How does an antibody grip a surface where charged and polar groups far outnumber greasy ones? Water already serves such groups well, so a binder that covers them must offer suitable partners in return. That is the problem posed by this site on a bacterial transposase, where helices and loops present lysines, arginines, serines and a glutamate around a few hydrophobic side chains.

The target sequence, possibly one domain of the protein: MSIRYSQDFKDSLVKLHQEGRSLKSLAEEFGPSKDSIAIWVKQATPVMIQGRSKTFKDVKQLDKRLAILEEENEILSRIA

The starting antibody Fv: VH: EVQLVESGGGLVQPGGSLRLSCAASGFTFSDYAMSWVRQAPGKGLEWVSVILEDDIINYADSVKGRFTISRHNSKNTLYLQMNSLRAEDTAVYYCARRDDHIDVWGQGTTVTVSS VL: DIVMTQSPSFLSASVGDRVTITCRASQGIRKYSLAWYQQKPGKAPKLLIYAADKLQSGVPSRFSGSGSGTEFTLTISSLQPEDFATYYCQQNYDFYRLTFGQGTKLEIK

Backbone model:
């Protein structure tokens, strides 16, 4: 069976979740995995992205790494 | 047979820190969102925080920036790190399992913030 | 936040009485986003009613819920001695920011 979900179906599950349904209960009732529904929730909601502790840590780490790489690149161009 | 057991409460001075733990048993811990709910003496219930799997977390405004919820799925344990504690944080703290609604509560652990 | 307001805040009644507790939401919410909890002194809350009108397993049939939109009720058809407790409504229409009503304390007359 091909598992292909329309955007309308995904949007409906995201709305049900936002309005009180757990990822677990939606997966049990409608079929997509909890992980799939979680991805669709993340894609639909900027507030959810800000609420993720991993996402905040990832952005902060990326900013720090970018600053380090920019400094290293400046040093390497002086040496070269 | 589903159980949630909180620990780590105690007496602490304002500005101090505590870490609460909640040991879960009798269910697949990683399948559930988890929450903390608190109740100040003589007052009603106040939701504090939720954590889905590690990807999604939210907090009540009154604790945001001071409290950190986390979980360790292989140890079946939920945590609440509480920093910069204030007198108004004095409460019984309940660990809560969340399906659509909170369907299982622990018995609570008492936090008292007092000089 | 969605503010949940219960009335009355305090209710005195006798064993055998029929009582009704009302919960009003500050905006319309779905029925499945409304729950009722019972809490006895010194104890954790217990889920009574979910989805506004569905009994949780193990809850006596004298408890019932109804309502939609902004107004919901919990009814106890014939009070028993063990029903004297505090009752809370709770919304999860914002899944990531629950709110509870202020509670209704039901005492024996």
């Amino acid at each position: 069976m091909s598992i292909r979900y329309s955007q309308d179906f995904k949007d409906s599950l995201v709305k049900l979740h936002q309005e009180g349904r757990s990822l677990k209960s939606l997966a049990e009732e409608f079929g997509p995995s909890k992980d799939s529904i979680a991805i669709w929730v993340k894609q639909a909601t900027p507030v959810m992205i800000q609420g993720r502790s991993k996402t905040f840590k990832d952005v902060k780490q990326l900013d720090k790494r970018l600053a380090i790489l920019e400094e290293e690149n400046e040093i390497l161009s002086r040496i070269a | 047979e589903v159980q949630l057991v909180e620990s780590g409460g105690g007496l602490v001075q304002p500005g101090g820190s505590l870490r609460l733990s909640c040991a879960a048993s009798g269910f697949t811990f990683s399948d559930y969102a988890m929450s903390w709910v608190r109740q100040a003496p003589g007052k009603g219930l106040e939701w504090v925080s939720v954590i889905l799997e590690d990807d999604i977390i939210n907090y009540a405004d009154s604790v945001k920036g001071r409290f950190t919820i986390s979980r360790h799925n292989s140890k079946n344990t939920l945590y609440l790190q509480m920093n910069s504690l204030r007198a108004e944080d004095t409460a019984v703290y309940y660990c809560a399992r969340r399906d659509d609604h909170i369907d299982v509560w622990g018995q609570g652990t008492t936090v008292t913030v007092s000089s | 936040d969605i503010v949940m307001t219960q009335s009355p805040s305090f209710l005195s009644a006798s064993v055998g009485d029929r009582v009704t507790i009302t919960c009003r939401a500050s905006q319309g919410i779905r029925k499945y986003s409304l729950a009722w909890y019972q809490q006895k002194p010194g104890k954790a809350p217990k889920l009574l009613i979910y989805a506004a009108d569905k009994l949780q397993s193990g809850v006596p049939s004298r408890f019932s819920g109804s309502g939609s939109g902004t107004e919901f009720t919990l009814t106890i058809s014939s009070l028993q001695p063990e029903d004297f407790a505090t009752y809370y409504c709770q919304q999860n229409y914002d899944f990531y920011r629950l709110t509870f009503g202020q509670g209704t304390k039901l005492e024996i007359k």

Residues are numbered sequentially along each chain. All structures are computed rather than measured, as is every verdict on whether a swap helps, harms or leaves binding alone.

What happens if heavy-chain I56F and D99A are combined with light-chain F95L?

Prediction: Binding is expected to weaken. At the start, heavy-chain I56 rests against target K42, and heavy-chain D99 hydrogen-bonds to target S22. Light-chain F95 lies across target H17, Q18, G20, R21 and S22. Alanine cannot make aspartate's side-chain bond, and leucine offers less surface than a ring, but the variant cannot be placed reliably, so the cause stays uncertain.

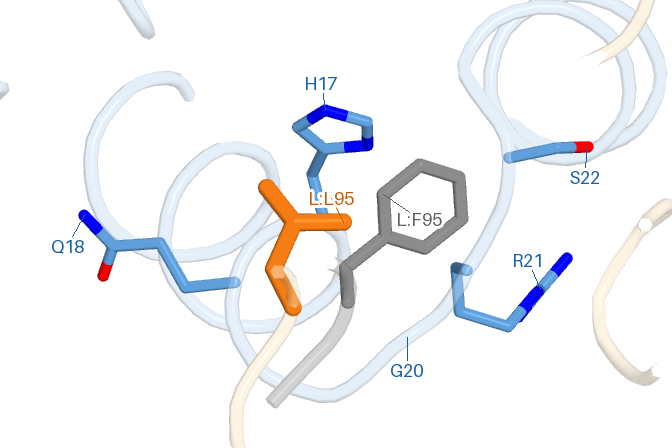
Light-chain F95L is shown with target H17, Q18 and G20 to S22, the old side chain in gray, the new one in orange and the target's residues in blue. Dashes in these pictures mark polar contacts in a single prediction; the discussion ignores those that don't recur across predictions.

What about heavy-chain I57L, which moves a branch in a CDR-H2 side chain?

Prediction: Computed affinity rises, and the swap is carried forward. Isoleucine has no lasting contact with the target, while leucine just grazes target M48. So faint a contact hardly explains the gain.

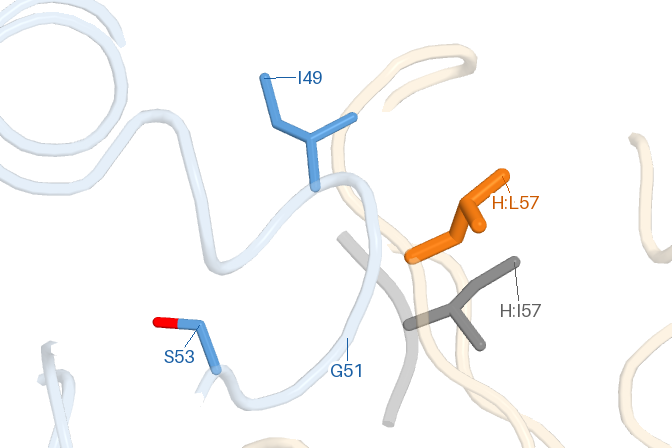
Heavy-chain I57L appears with target I49, G51 and S53.

How does the design respond to heavy-chain L57F with light-chain F95L and Y96R?

Prediction: Modelled binding weakens sharply, and no dependable pose emerges. Beforehand, light-chain Y96 hydrogen-bonds to target H17 and leans on both H17 and M48. Removing two neighboring aromatics from CDR-L3 plausibly strips away useful packing, although the heavy-chain swap may share the blame.

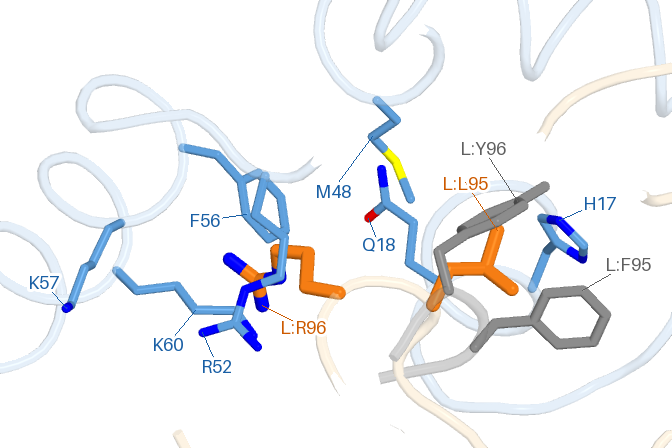
Light-chain F95L and Y96R are overlaid on the earlier pose, with target residues including H17, Q18, M48 and R52.

What does light-chain S33E do?

Prediction: It is expected to weaken binding greatly. This CDR-L1 serine hydrogen-bonds to the backbone of target E19. The variant's placement is uncertain, but glutamate is longer, lacks the hydroxyl and would bring a negative charge near another.

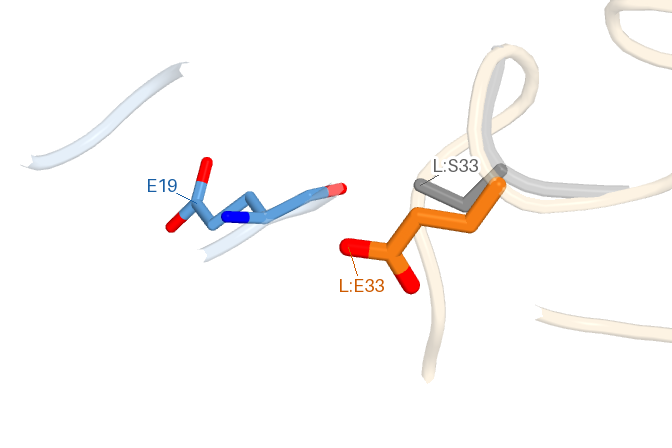
Light-chain S33E is laid onto the earlier pose beside target E19.

Suppose heavy-chain I56W is made alone: what follows?

Prediction: Computed affinity falls steeply. Isoleucine sits against target K42, whereas the tryptophan variant settles into no trustworthy arrangement. The large indole may be hard to accommodate in the loop as it stands.

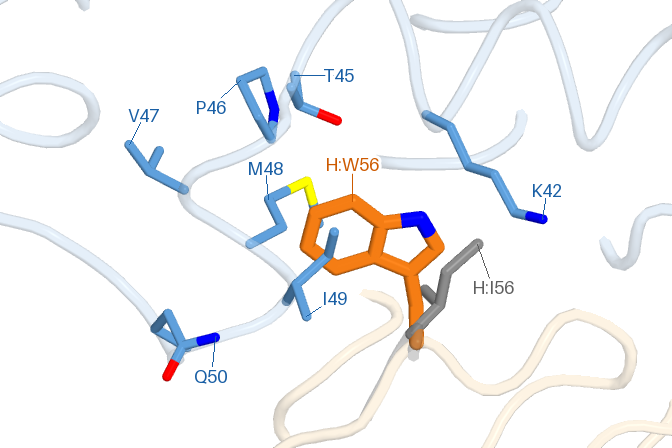
Heavy-chain I56W is superimposed on the earlier pose, with target K42 and T45 to Q50.

And if heavy-chain I56W is paired with heavy-chain L57D?

Prediction: Expected binding is far weaker than in the best design so far. The swaps replace the residues touching target K42 and M48, and again the complex cannot be modelled with confidence. Aspartate next door evidently does not rescue the tryptophan.

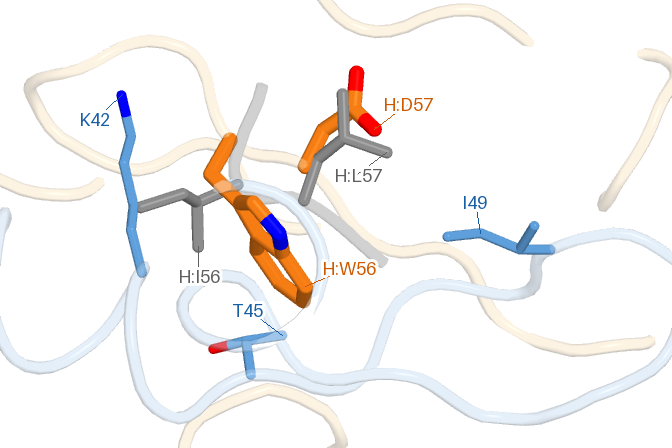
Heavy-chain I56W and L57D are drawn with target K42, T45 and I49.

What comes of heavy-chain D54Y, I56W and L57D together?

Prediction: The trio is predicted to strengthen binding, and this variant becomes the best design so far. Heavy-chain D54 has no stable partner, but tyrosine there hydrogen-bonds to target H17 and packs against H17, L23 and K42. Heavy-chain W56 now lies on target K42 and T45, while heavy-chain D57 makes no persistent contact.

The antibody also shifts. Heavy-chain E53 takes over from heavy-chain L52 against target L23 and bonds to its backbone, and light-chain F95 leaves target G20 and R21. Only D54Y separates this variant from the previous one, so it makes the difference in this setting. Lysine's long hydrocarbon stem is a good surface for rings, and the tyrosine probably anchors a pose in which tryptophan can use it too.

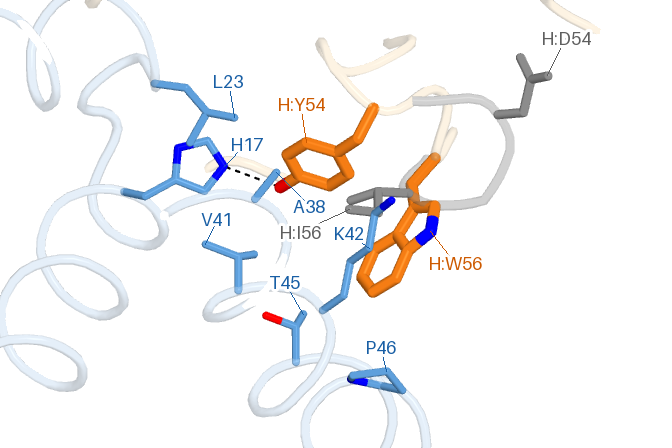
Heavy-chain D54Y and I56W are seen among target residues including H17, L23, K42 and T45.

Where do heavy-chain D31G and D100E, plus light-chain Y32R, take us?

Prediction: Modelled affinity falls. Glycine gives up the salt bridge from heavy-chain D31 to target K34, while heavy-chain E100 keeps aspartate's bonds to target R21, S22 and S25. Light-chain Y32 covers target L16, E19 and R21 and hydrogen-bonds to E19. Arginine touches only R21, setting positive charge beside positive charge. As the pose moves, heavy-chain Y32 also leaves target K24, and heavy-chain E53 and D99 lose their hydrogen bonds. Any of these losses could contribute.

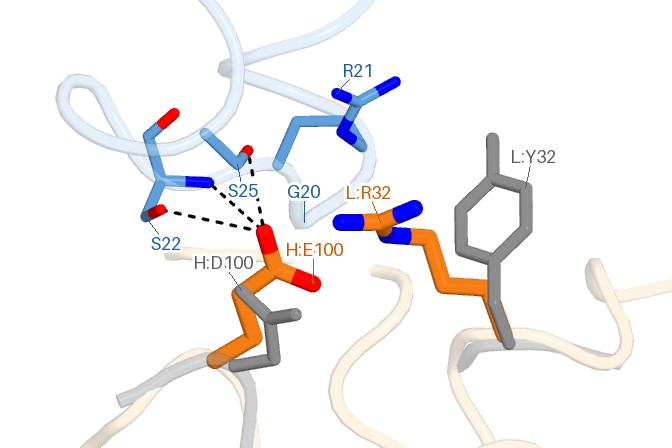
Heavy-chain D100E and light-chain Y32R are shown with target G20, R21, S22 and S25, the old binder laid onto the new pose.

How does light-chain S33H fare?

Prediction: Binding is expected to weaken severely. Histidine presses against target E19 but loses serine's bond to its backbone. In the shifted complex, light-chain Y96 gains bonds to target H17, but heavy-chain E53 loses its bond to target L23 and heavy-chain W56 leaves target T45. Together with the glutamate result, this suggests that the position needs a small hydrogen-bond donor.

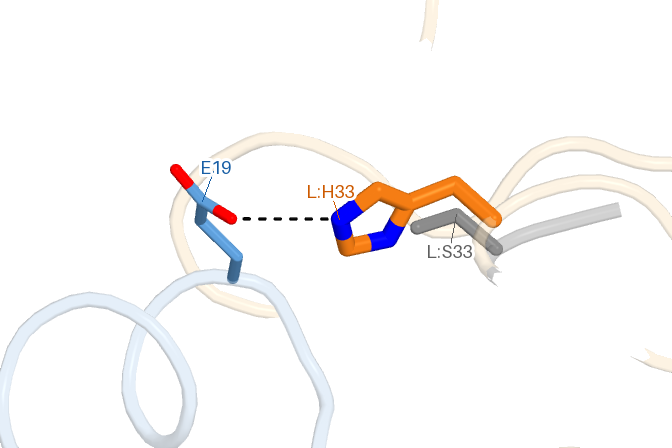
Light-chain S33H sits by target E19, with the old binder aligned to the new pose.

What is the effect of heavy-chain D99E with light-chain Y32R?

Prediction: The pair lowers predicted affinity. Although the pose changes, heavy-chain E99 preserves the hydrogen bond to target S22. The new arginine again trades tyrosine's broad contact for a place beside the like-charged target R21. That makes it the likelier culprit, though it is not tested alone.

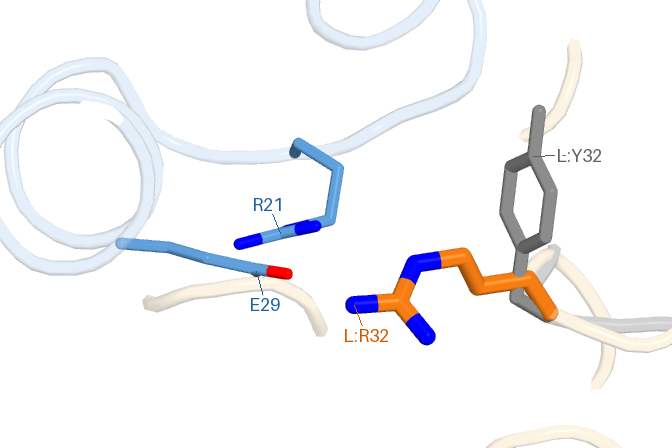
Light-chain Y32R appears with target R21 and E29, the old binder overlaid on the new pose.

What if heavy-chain Y54F and D100G accompany light-chain R30E?

Prediction: Computed binding becomes much weaker. Without its hydroxyl, heavy-chain F54 loses the bond to target H17 and lies against V41 and K42. Heavy-chain G100 exchanges a salt bridge to target R21 and hydrogen bonds to S22 and S25 for a backbone bond to G20. Light-chain R30E turns a salt bridge with target E19 into a meeting of negative charges. The rearranged complex gains a bridge from heavy-chain D31 to target K24, apparently too little to compensate.

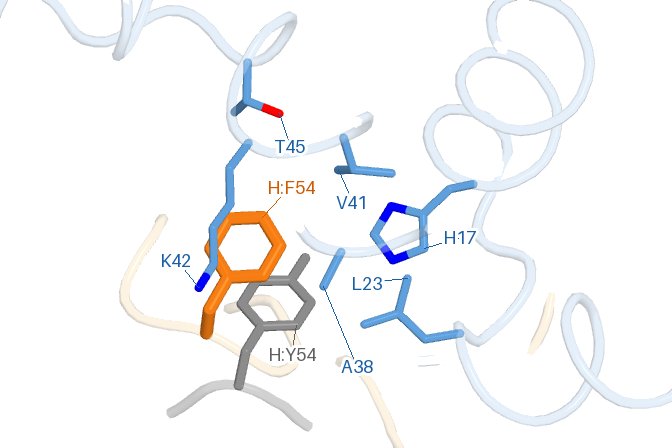
Heavy-chain Y54F is pictured with target residues including H17, L23, V41 and K42.

Which way does light-chain D94L move things?

Prediction: Expected affinity falls. Aspartate only brushes target Q18, and leucine packs against target E19. The binder repositions, however. Light-chain Y96 gains contact with target H17, but light-chain S33 and heavy-chain E53 lose their bonds to the target backbone, and heavy-chain W56 comes off target K42. The local gain seems to cost more elsewhere.

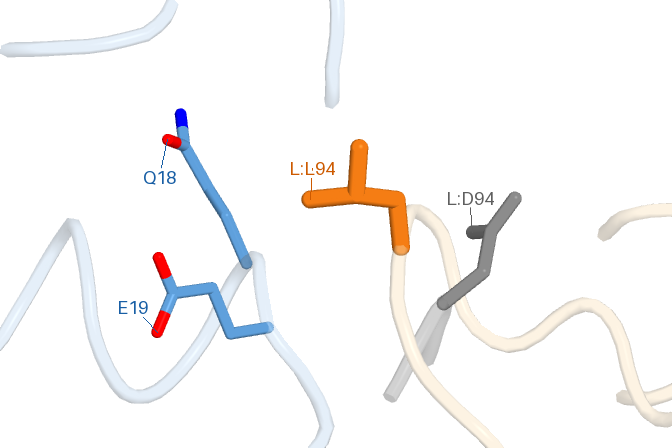
Light-chain D94L is drawn with target Q18 and E19, the old binder placed on the new pose.

What should we expect from heavy-chain Y32R and Y54S with light-chain Y32H?

Prediction: Modelled affinity drops a long way, with no credible pose to inspect. Heavy-chain Y32 normally rests on target K24, where arginine could be repelled. Serine is probably too short to replace heavy-chain Y54 against target H17, L23 and K42, and histidine offers a smaller, more polar ring to target L16, E19 and R21. These effects cannot be separated.

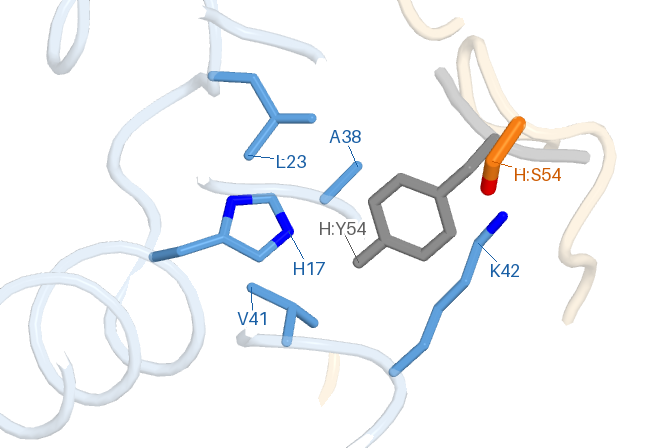
Heavy-chain Y54S is set onto the earlier pose with target H17, L23, A38, V41 and K42.

How do light-chain Y32F and N92T play out?

Prediction: They are expected to strengthen binding, and both are kept. Phenylalanine retains the packing against target L16, E19 and R21 while giving up the hydrogen bond to E19. Threonine keeps the backbone-to-backbone bond with target G20 but loses asparagine's additional bond there. These contacts do not explain the improvement. Perhaps the lost bonds did not repay the cost of pulling polar groups out of water, but neither swap can be credited individually.

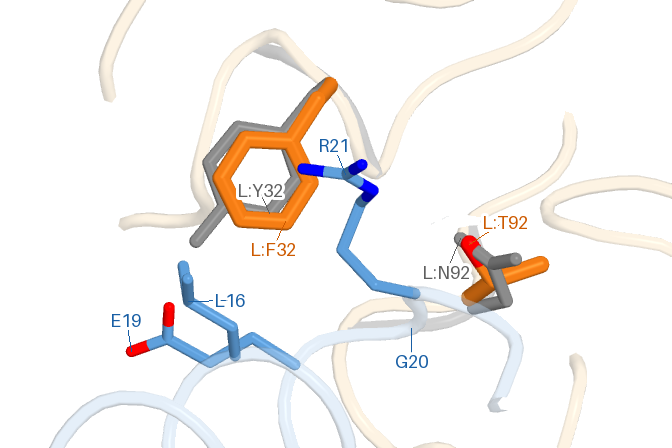
Light-chain Y32F and N92T are shown with target L16, E19, G20 and R21, the old binder fitted onto the new pose.

What does heavy-chain W56I, restoring the original residue, do now?

Prediction: Computed binding weakens markedly. Tryptophan spans target K42 and T45, whereas isoleucine scarcely reaches K42, and heavy-chain E53 loses its bond to the backbone of target L23. The preference at this position has reversed, presumably because of the pose adopted with heavy-chain Y54.

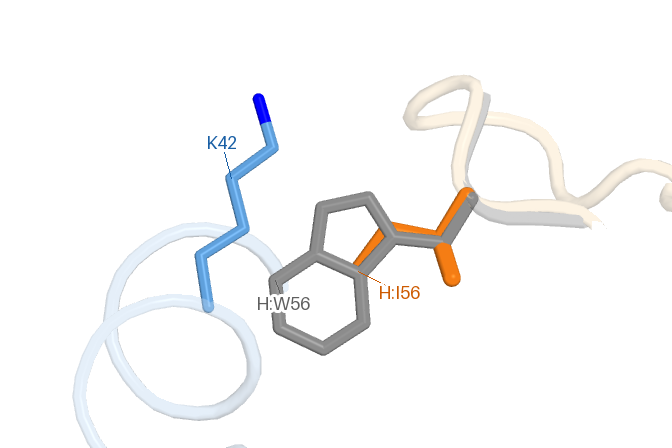
Heavy-chain W56I is seen beside target K42, with the old binder laid over the new pose.

The best design overall carries heavy-chain D54Y, I56W and I57D (by way of leucine), with light-chain Y32F and N92T. It is predicted to bind far better than the start, and its modelled interface carries moderate confidence.

Its sequence: VH: EVQLVESGGGLVQPGGSLRLSCAASGFTFSDYAMSWVRQAPGKGLEWVSVILEYDWDNYADSVKGRFTISRHNSKNTLYLQMNSLRAEDTAVYYCARRDDHIDVWGQGTTVTVSS VL: DIVMTQSPSFLSASVGDRVTITCRASQGIRKFSLAWYQQKPGKAPKLLIYAADKLQSGVPSRFSGSGSGTEFTLTISSLQPEDFATYYCQQTYDFYRLTFGQGTKLEIK

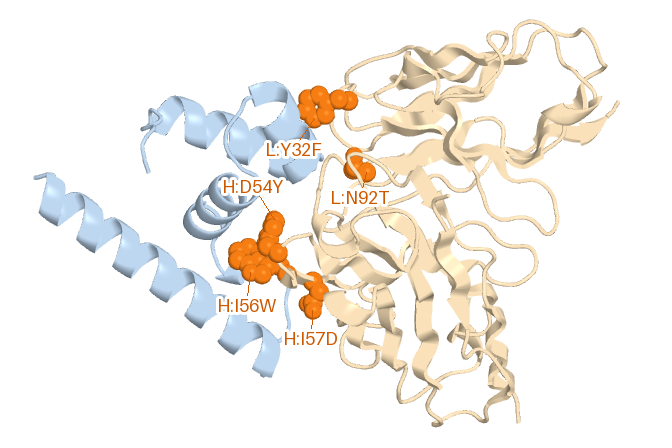
The whole final complex shows the target in pale blue and the binder in pale orange, with side chains that differ from the start as orange spheres.

So what does this target want? Against target H17, L23, K42 and T45, the predictions favor heavy-chain Y54 and W56 together, with heavy-chain E53 bonding to the target backbone. They favor keeping acidic side chains at heavy-chain positions 31, 99 and 100, facing target K34 and the R21, S22 and S25 cluster, and a ring at heavy-chain 32 against target K24, though that evidence comes from combined swaps.

Around target L16 to R21, the favored light chain has a positive residue at 30, phenylalanine at 32 alongside threonine at 92, a small serine at 33, and aromatics at 95 and 96. The predictions argue against like charges beside target E19 or R21, bulk at light-chain 33, and tryptophan at heavy-chain 56 without its supporting tyrosine.